The target was a cytoplasmic protein from Bacillales.

Target sequence: MEYNQQVKNRLRRIEGQLKGVLSMMEQGKDCRDVVTQLSAARSAIDRTMGVIVSSNLEQCVRESLQHGEPTEGLVQEAVQLLVKSR

Starting minibinder sequence: SNMTPEERKERIKKLKIQLKHLRILLAVVKALIAKTKRAIAALKPSAKEAREEYEEILGLFKRIKEMVEEKIKENEEEVKELES

This is the structural model for those sequences.
């Protein structure tokens, strides 16, 4: 799968968030503030994964319908996405 | 067309199996769209990045829905032609 610059930039932003959390730890910030910021980074990771998987499903559907490939696998991928998405 | 009766029956069978899968896929994609819309509606106004990301995901699912609907229509029309 080819990853576009927007997805990579989102990952770079998450990297910055984690660096910020480490800085908070070094400054001795309250643990609740640290965990709150770490949770925000986790949510951003979850959404980035959502973009990646949704983009893959769209590409798989496009290729399958254009090339007449089996459609049962597309159902399984879509169901897995629906069940596992947060 | 140049199809034998057996080839025509086999094509109809393949199209009907594909239609079953496409109709299930459409239902699942519609559920994904609804779930994504609810996630967007639950966002705080300040969550601009999360909104942008969910809007991108929503757009992808809407494109899938359109492709699947068009393929269903195409396959239904082909079955109709082959059975006539």
């Amino acid at each position: 799968m080819e990853y576009n610059q927007q997805v990579k930039n989102r990952l770079r932003r998450i990297e910055g968030q984690l660096k910020g959390v480490l800085s908070m730890m070094e400054q001795g910030k309250d643990c609740r503030d640290v965990v709150t910021q770490l949770s925000a980074a986790r949510s951003a990771i979850d959404r980035t994964m959502g973009v990646i998987v949704s983009s893959n499903l769209e590409q798989c559907v496009r290729e399958s319908l254009q090339h007449g490939e089996p459609t049962e696998g597309l159902v399984q991928e879509a169901v897995q996405l629906l069940v596992k998405s947060r | 067309s140049n199809m034998t009766p057996e080839e025509r029956k086999e094509r109809i069978k393949k199209l009907k199996i594909q239609l079953k899968h496409l109709r299930i896929l459409l239902a699942v994609v519609k559920a994904l769209i609804a779930k994504t819309k609810r996630a967007i509606a639950a966002l705080k106004p300040s969550a601009k990045e999360a909104r942008e990301e969910y809007e991108e995901i929503l757009g992808l699912f809407k494109r899938i829905k359109e492709m699947v609907e068009e393929k269903i229509k195409e396959n239904e029309e082909e079955v109709k032609e082959l059975e006539s």

All structures and binding effects here were computed estimates and would need confirming by experiment.

Trial 1 made A39->K in binder helix 1, where alanine had no lasting contact with the target. The binder with this change was predicted to outbind the starting design and became the baseline. K39 hydrogen-bonded to the backbone of target R86, so its longer reach probably added an anchor at the end of the target chain.

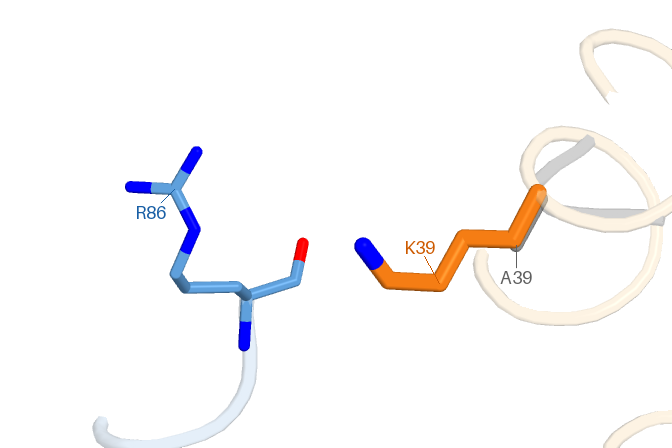
A39->K beside target R86, with the old side chain gray, the new one orange and the target blue. These views use one predicted model apiece and draw its polar contacts as dashes; the text goes by what most predictions agree on, which may be fewer bonds.

Trial 2 made L22->D in helix 1, where leucine only grazed target L65 and T71. The change was predicted to leave a far poorer binder than the baseline and was dropped. D22 hydrogen-bonded to target T71, while binder H21 lost its hydrogen bond and packing there. Binder M67 gained contact with target L65, and binder K71 with target S64 and E69. Disturbing H21 and placing a charge near a leucine may have outweighed those gains.

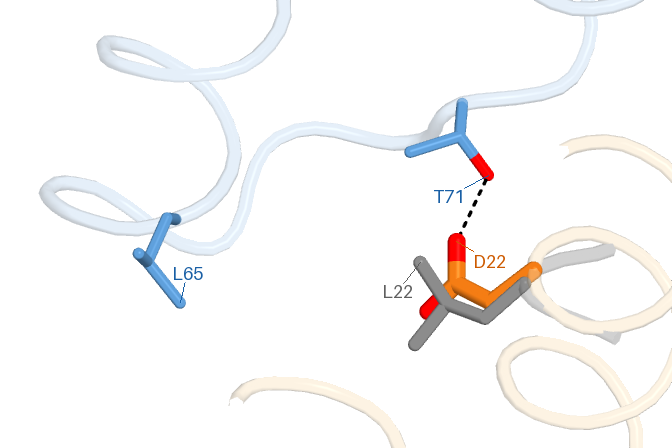
L22->D with target L65 and T71.

Trial 3 made K39->R, replacing the lysine bonded to the backbone of target R86. With this change, binding was expected to be comparable to the baseline, and K39 stayed. Arginine lay against target R86 and hydrogen-bonded to the backbone of both S85 and R86. Either long, basic side chain seemed sufficient.

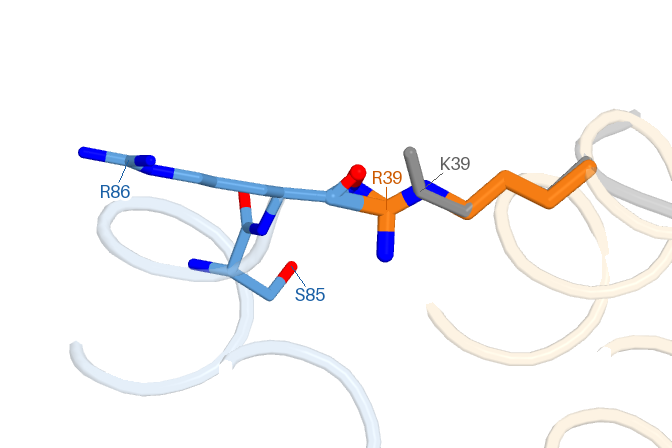
K39->R with target S85 and R86.

Trial 4 made E53->D in helix 2, where glutamate packed against target R10 and R47 and formed salt bridges with both. In this variant, the binder's modelled hold was stronger, and it became the baseline. D53 kept the same partners, and binder R63 gained a salt bridge to target E58. A shorter side chain may have fitted better beside the arginines, though the contacts at this position did not explain the gain.

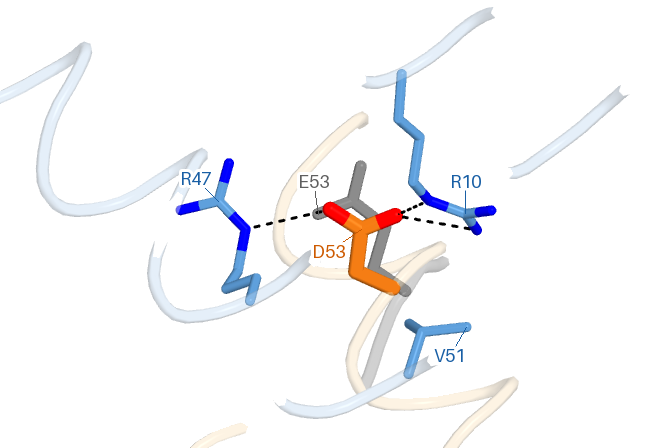
E53->D with target R10, R47 and V51.

Trial 5 made H21->Y in helix 1, where histidine rested on target T71 and E72, hydrogen-bonding to T71 and the E72 backbone. The binder with tyrosine was predicted to match the baseline, so H21 stayed. Y21 lost the hydrogen bonds but extended its packing to target V75, which perhaps compensated.

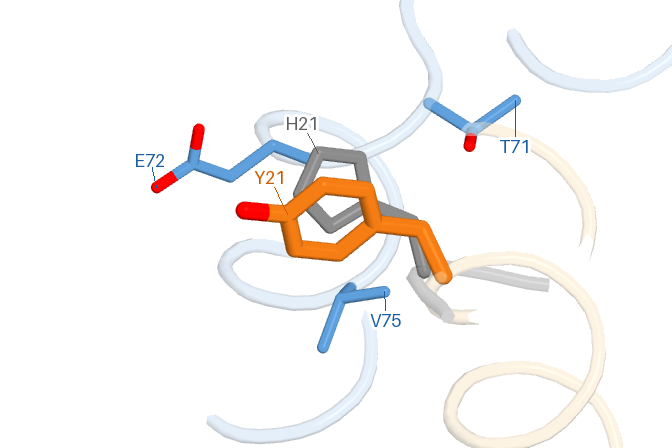
H21->Y with target T71, E72 and V75.

Trial 6 made D53->S, removing the acid paired with target R10 and R47. Against the baseline, this was predicted to leave binding about the same, and D53 stayed. Serine hydrogen-bonded to target R10 and touched R47, while binder R63 lost its bridge to target E58. Binder E49 formed salt bridges with target R10 and R47, plausibly taking over the charge pairing.

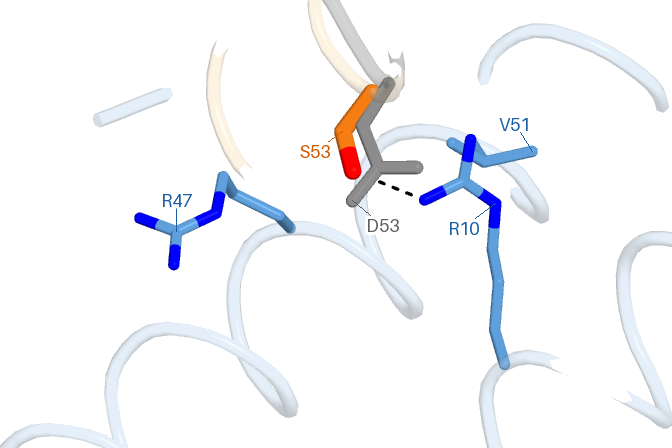
D53->S with target R10, R47 and V51.

Trial 7 made L25->F in helix 1, where leucine sat against target L74 and V75. With phenylalanine, binding was expected to be poorer, and the baseline stood. F25 kept those contacts and also reached target V61 and A78, but binder H21 lost its hold on target T71. The ring probably crowded the site enough to shift the neighboring helical turn.

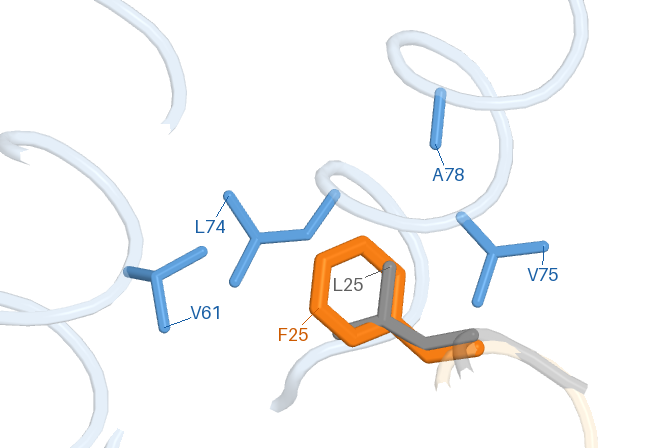
L25->F with target V61, L74, V75 and A78.

Trial 8 made M67->L in helix 2, where methionine lay across target E58, V61 and R62. The variant's computed hold on the target was essentially unchanged, and M67 was retained. Leucine touched only target R62, suggesting that methionine's other contacts contributed little.

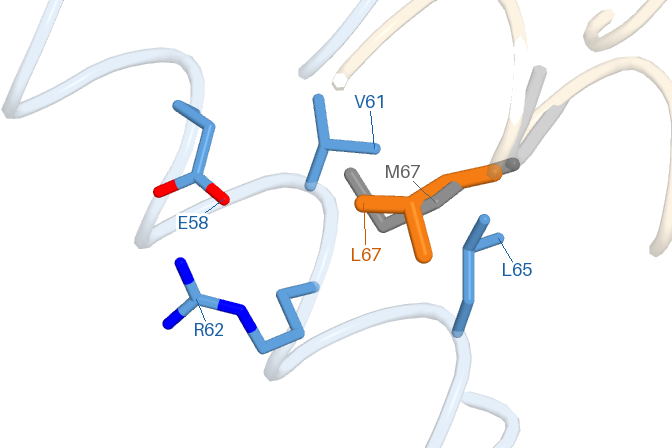
M67->L with target E58, V61, R62 and L65.

Trial 9 made I64->M in helix 2, where isoleucine nestled against target L57, E58 and V61. The binder with methionine matched the baseline in the prediction, and I64 stayed. M64 met the same residues, so a flexible hydrophobic chain apparently served as well as a branched one.

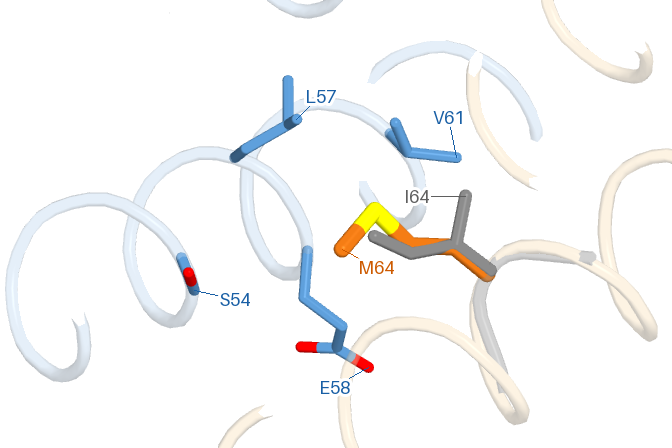
I64->M with target S54, L57, E58 and V61.

Trial 10 made R63->E in helix 2, reversing the charge that paired with target E58. This was predicted to leave the binder about level with the baseline and was not kept. E63 sat near the like charge of target E58 but formed a salt bridge with target R62. With both charges on offer, the binder seemed simply to swap partners.

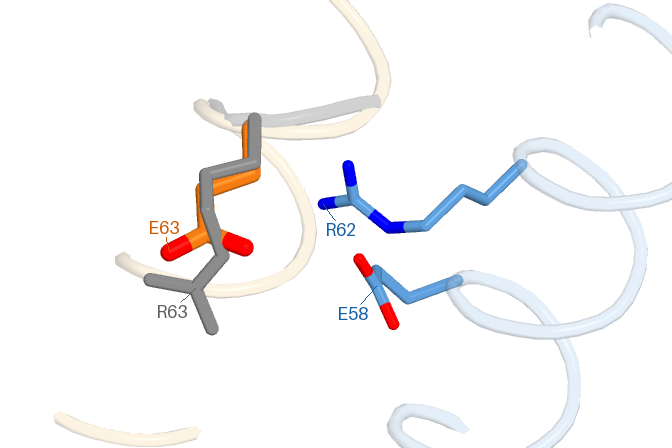
R63->E with target E58 and R62.

Trial 11 made R63->K, again replacing the arginine bridged to target E58. With lysine, binding was expected to be comparable, and the baseline kept R63. K63 only brushed target E58, which suggested that this salt bridge was dispensable.

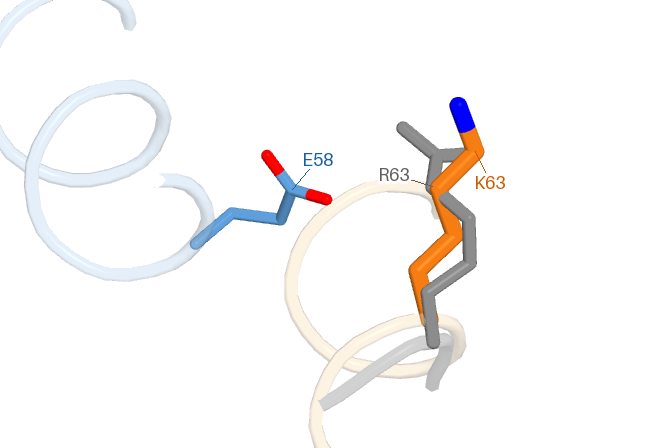
R63->K with target E58.

Trial 12 made V28->F in helix 1, where valine fitted against target A78, V79 and L82. In this variant, the predicted hold was weaker than the baseline's, and V28 stayed. Phenylalanine still touched target V79 and L82 but lost A78, probably because the ring was too large to settle where valine had.

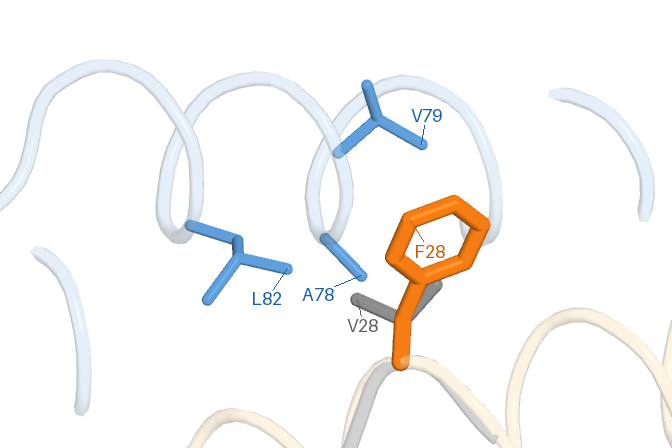
V28->F with target A78, V79 and L82.

Trial 13 made F61->V in helix 2, where the ring leaned on target S54 and L81. The binder with valine was computed to match the baseline, and F61 stayed. The valine barely reached target S54, but binder Y54 gained a hydrogen bond to the backbone of target R86, and binder E56 met target V51. These gains may have offset the lost packing.

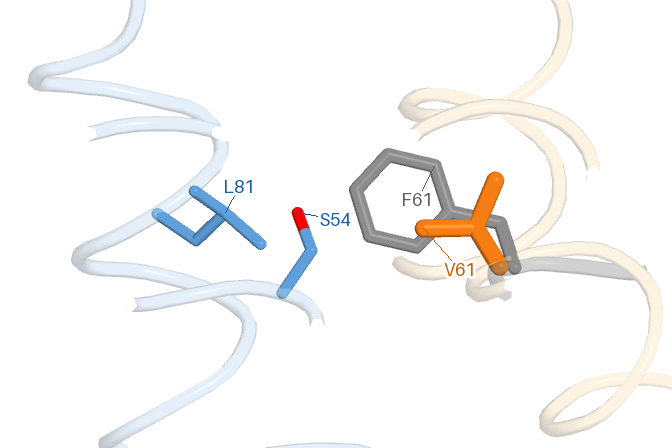
F61->V with target S54 and L81.

Trial 14 made L32->A in helix 1, where leucine packed against target L81 and L82. Against the baseline, this was predicted to give a poorer binder, and it was set aside. Alanine only skimmed target L82. Binder A31 also lost contact with that leucine, and binder K35 lost hydrogen bonds to its backbone and to target S85. The bulk of L32 likely helped seat this whole stretch of helix.

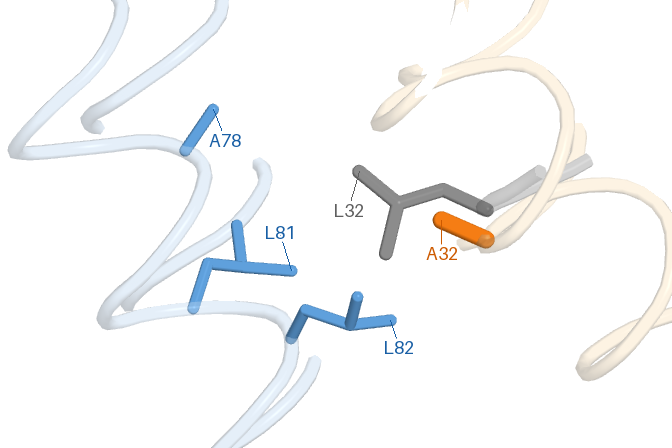
L32->A with target A78, L81 and L82.

Trial 15 made Q18->D in helix 1, where glutamine had only glancing contact with target G68, E69 and T71 in the baseline. With aspartate, binding was expected to be similar, and Q18 stayed. D18 hydrogen-bonded to target T71, but a bond at the interface edge may have offered little over bonding to water.

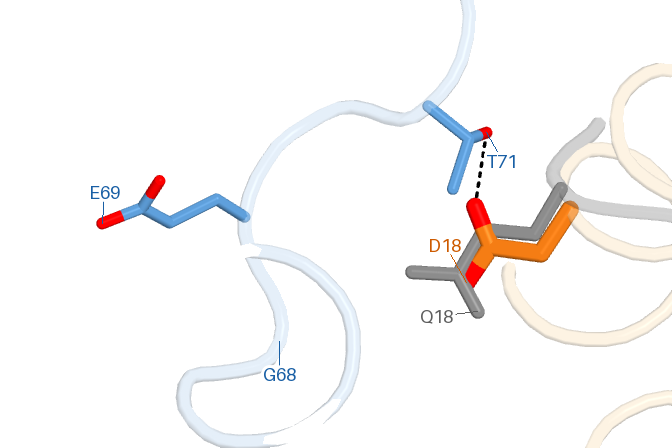
Q18->D with target G68, E69 and T71.

Trial 16 made K35->I in helix 1, where lysine hydrogen-bonded to target S85 and to the backbone of L82 and S85. The variant's modelled hold was about the same as the baseline's, and K35 stayed. Isoleucine packed against target S85, while binder K39 left target R86 for the S85 backbone. The new packing and the shifted lysine possibly made up for the lost bonds.

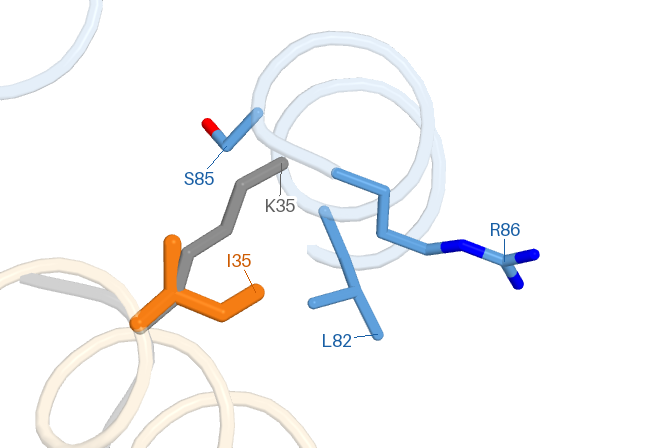
K35->I with target L82, S85 and R86.

Trial 17 made I64->N, replacing the isoleucine that contacted target L57, E58 and V61. The binder with asparagine was predicted to underperform the baseline by a wide margin, and I64 stayed. N64 still touched target E58 and V61 but lost L57. Since methionine had been tolerated, the likely cost was placing a polar amide at a site suited to hydrophobic packing.

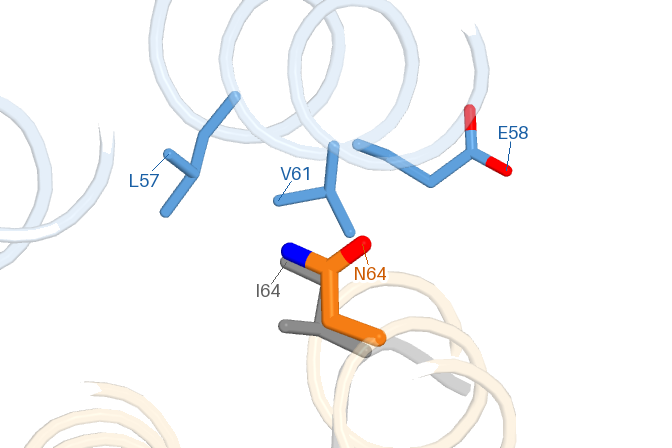
I64->N with target L57, E58 and V61.

The best design overall carried A39->K and E53->D. It was predicted to bind far better than the start, with a confidently modelled interface.

Final sequence: SNMTPEERKERIKKLKIQLKHLRILLAVVKALIAKTKRKIAALKPSAKEAREDYEEILGLFKRIKEMVEEKIKENEEEVKELES

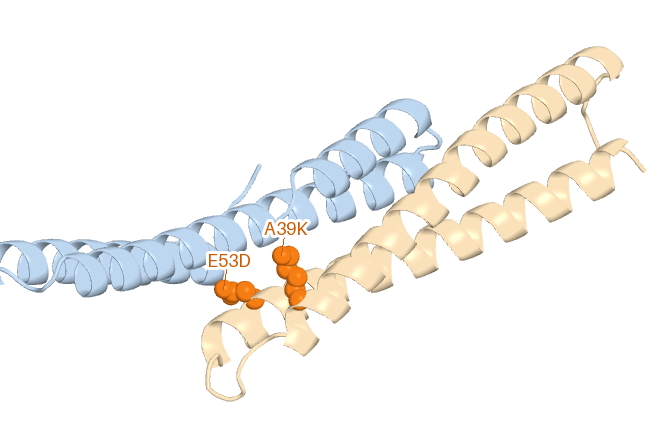
The whole final complex, with the target pale blue, the binder pale orange and the side chains from A39->K and E53->D as orange spheres.

The predictions favored a hydrophobic center with well-matched sizes. On binder helix 1, that meant L25, V28 and L32 against target L74, V75, A78, V79, L81 and L82. On helix 2, it meant isoleucine or methionine at position 64 against target L57 and V61. Around that center, they favored lysine or arginine at binder position 39 to reach the backbone of target R86. They also favored a short polar residue at binder position 53, with an acid there or nearby to pair with target R10 and R47.

Binder positions 18, 21, 35, 61, 63 and 67 tolerated the replacements tried, and extra contacts alone did not ensure better predicted binding. The changes to avoid in the binder, by these predictions, were aspartate at 22, a bulky ring at 25 or 28, trimming 32 to alanine, and a polar side chain such as asparagine at 64.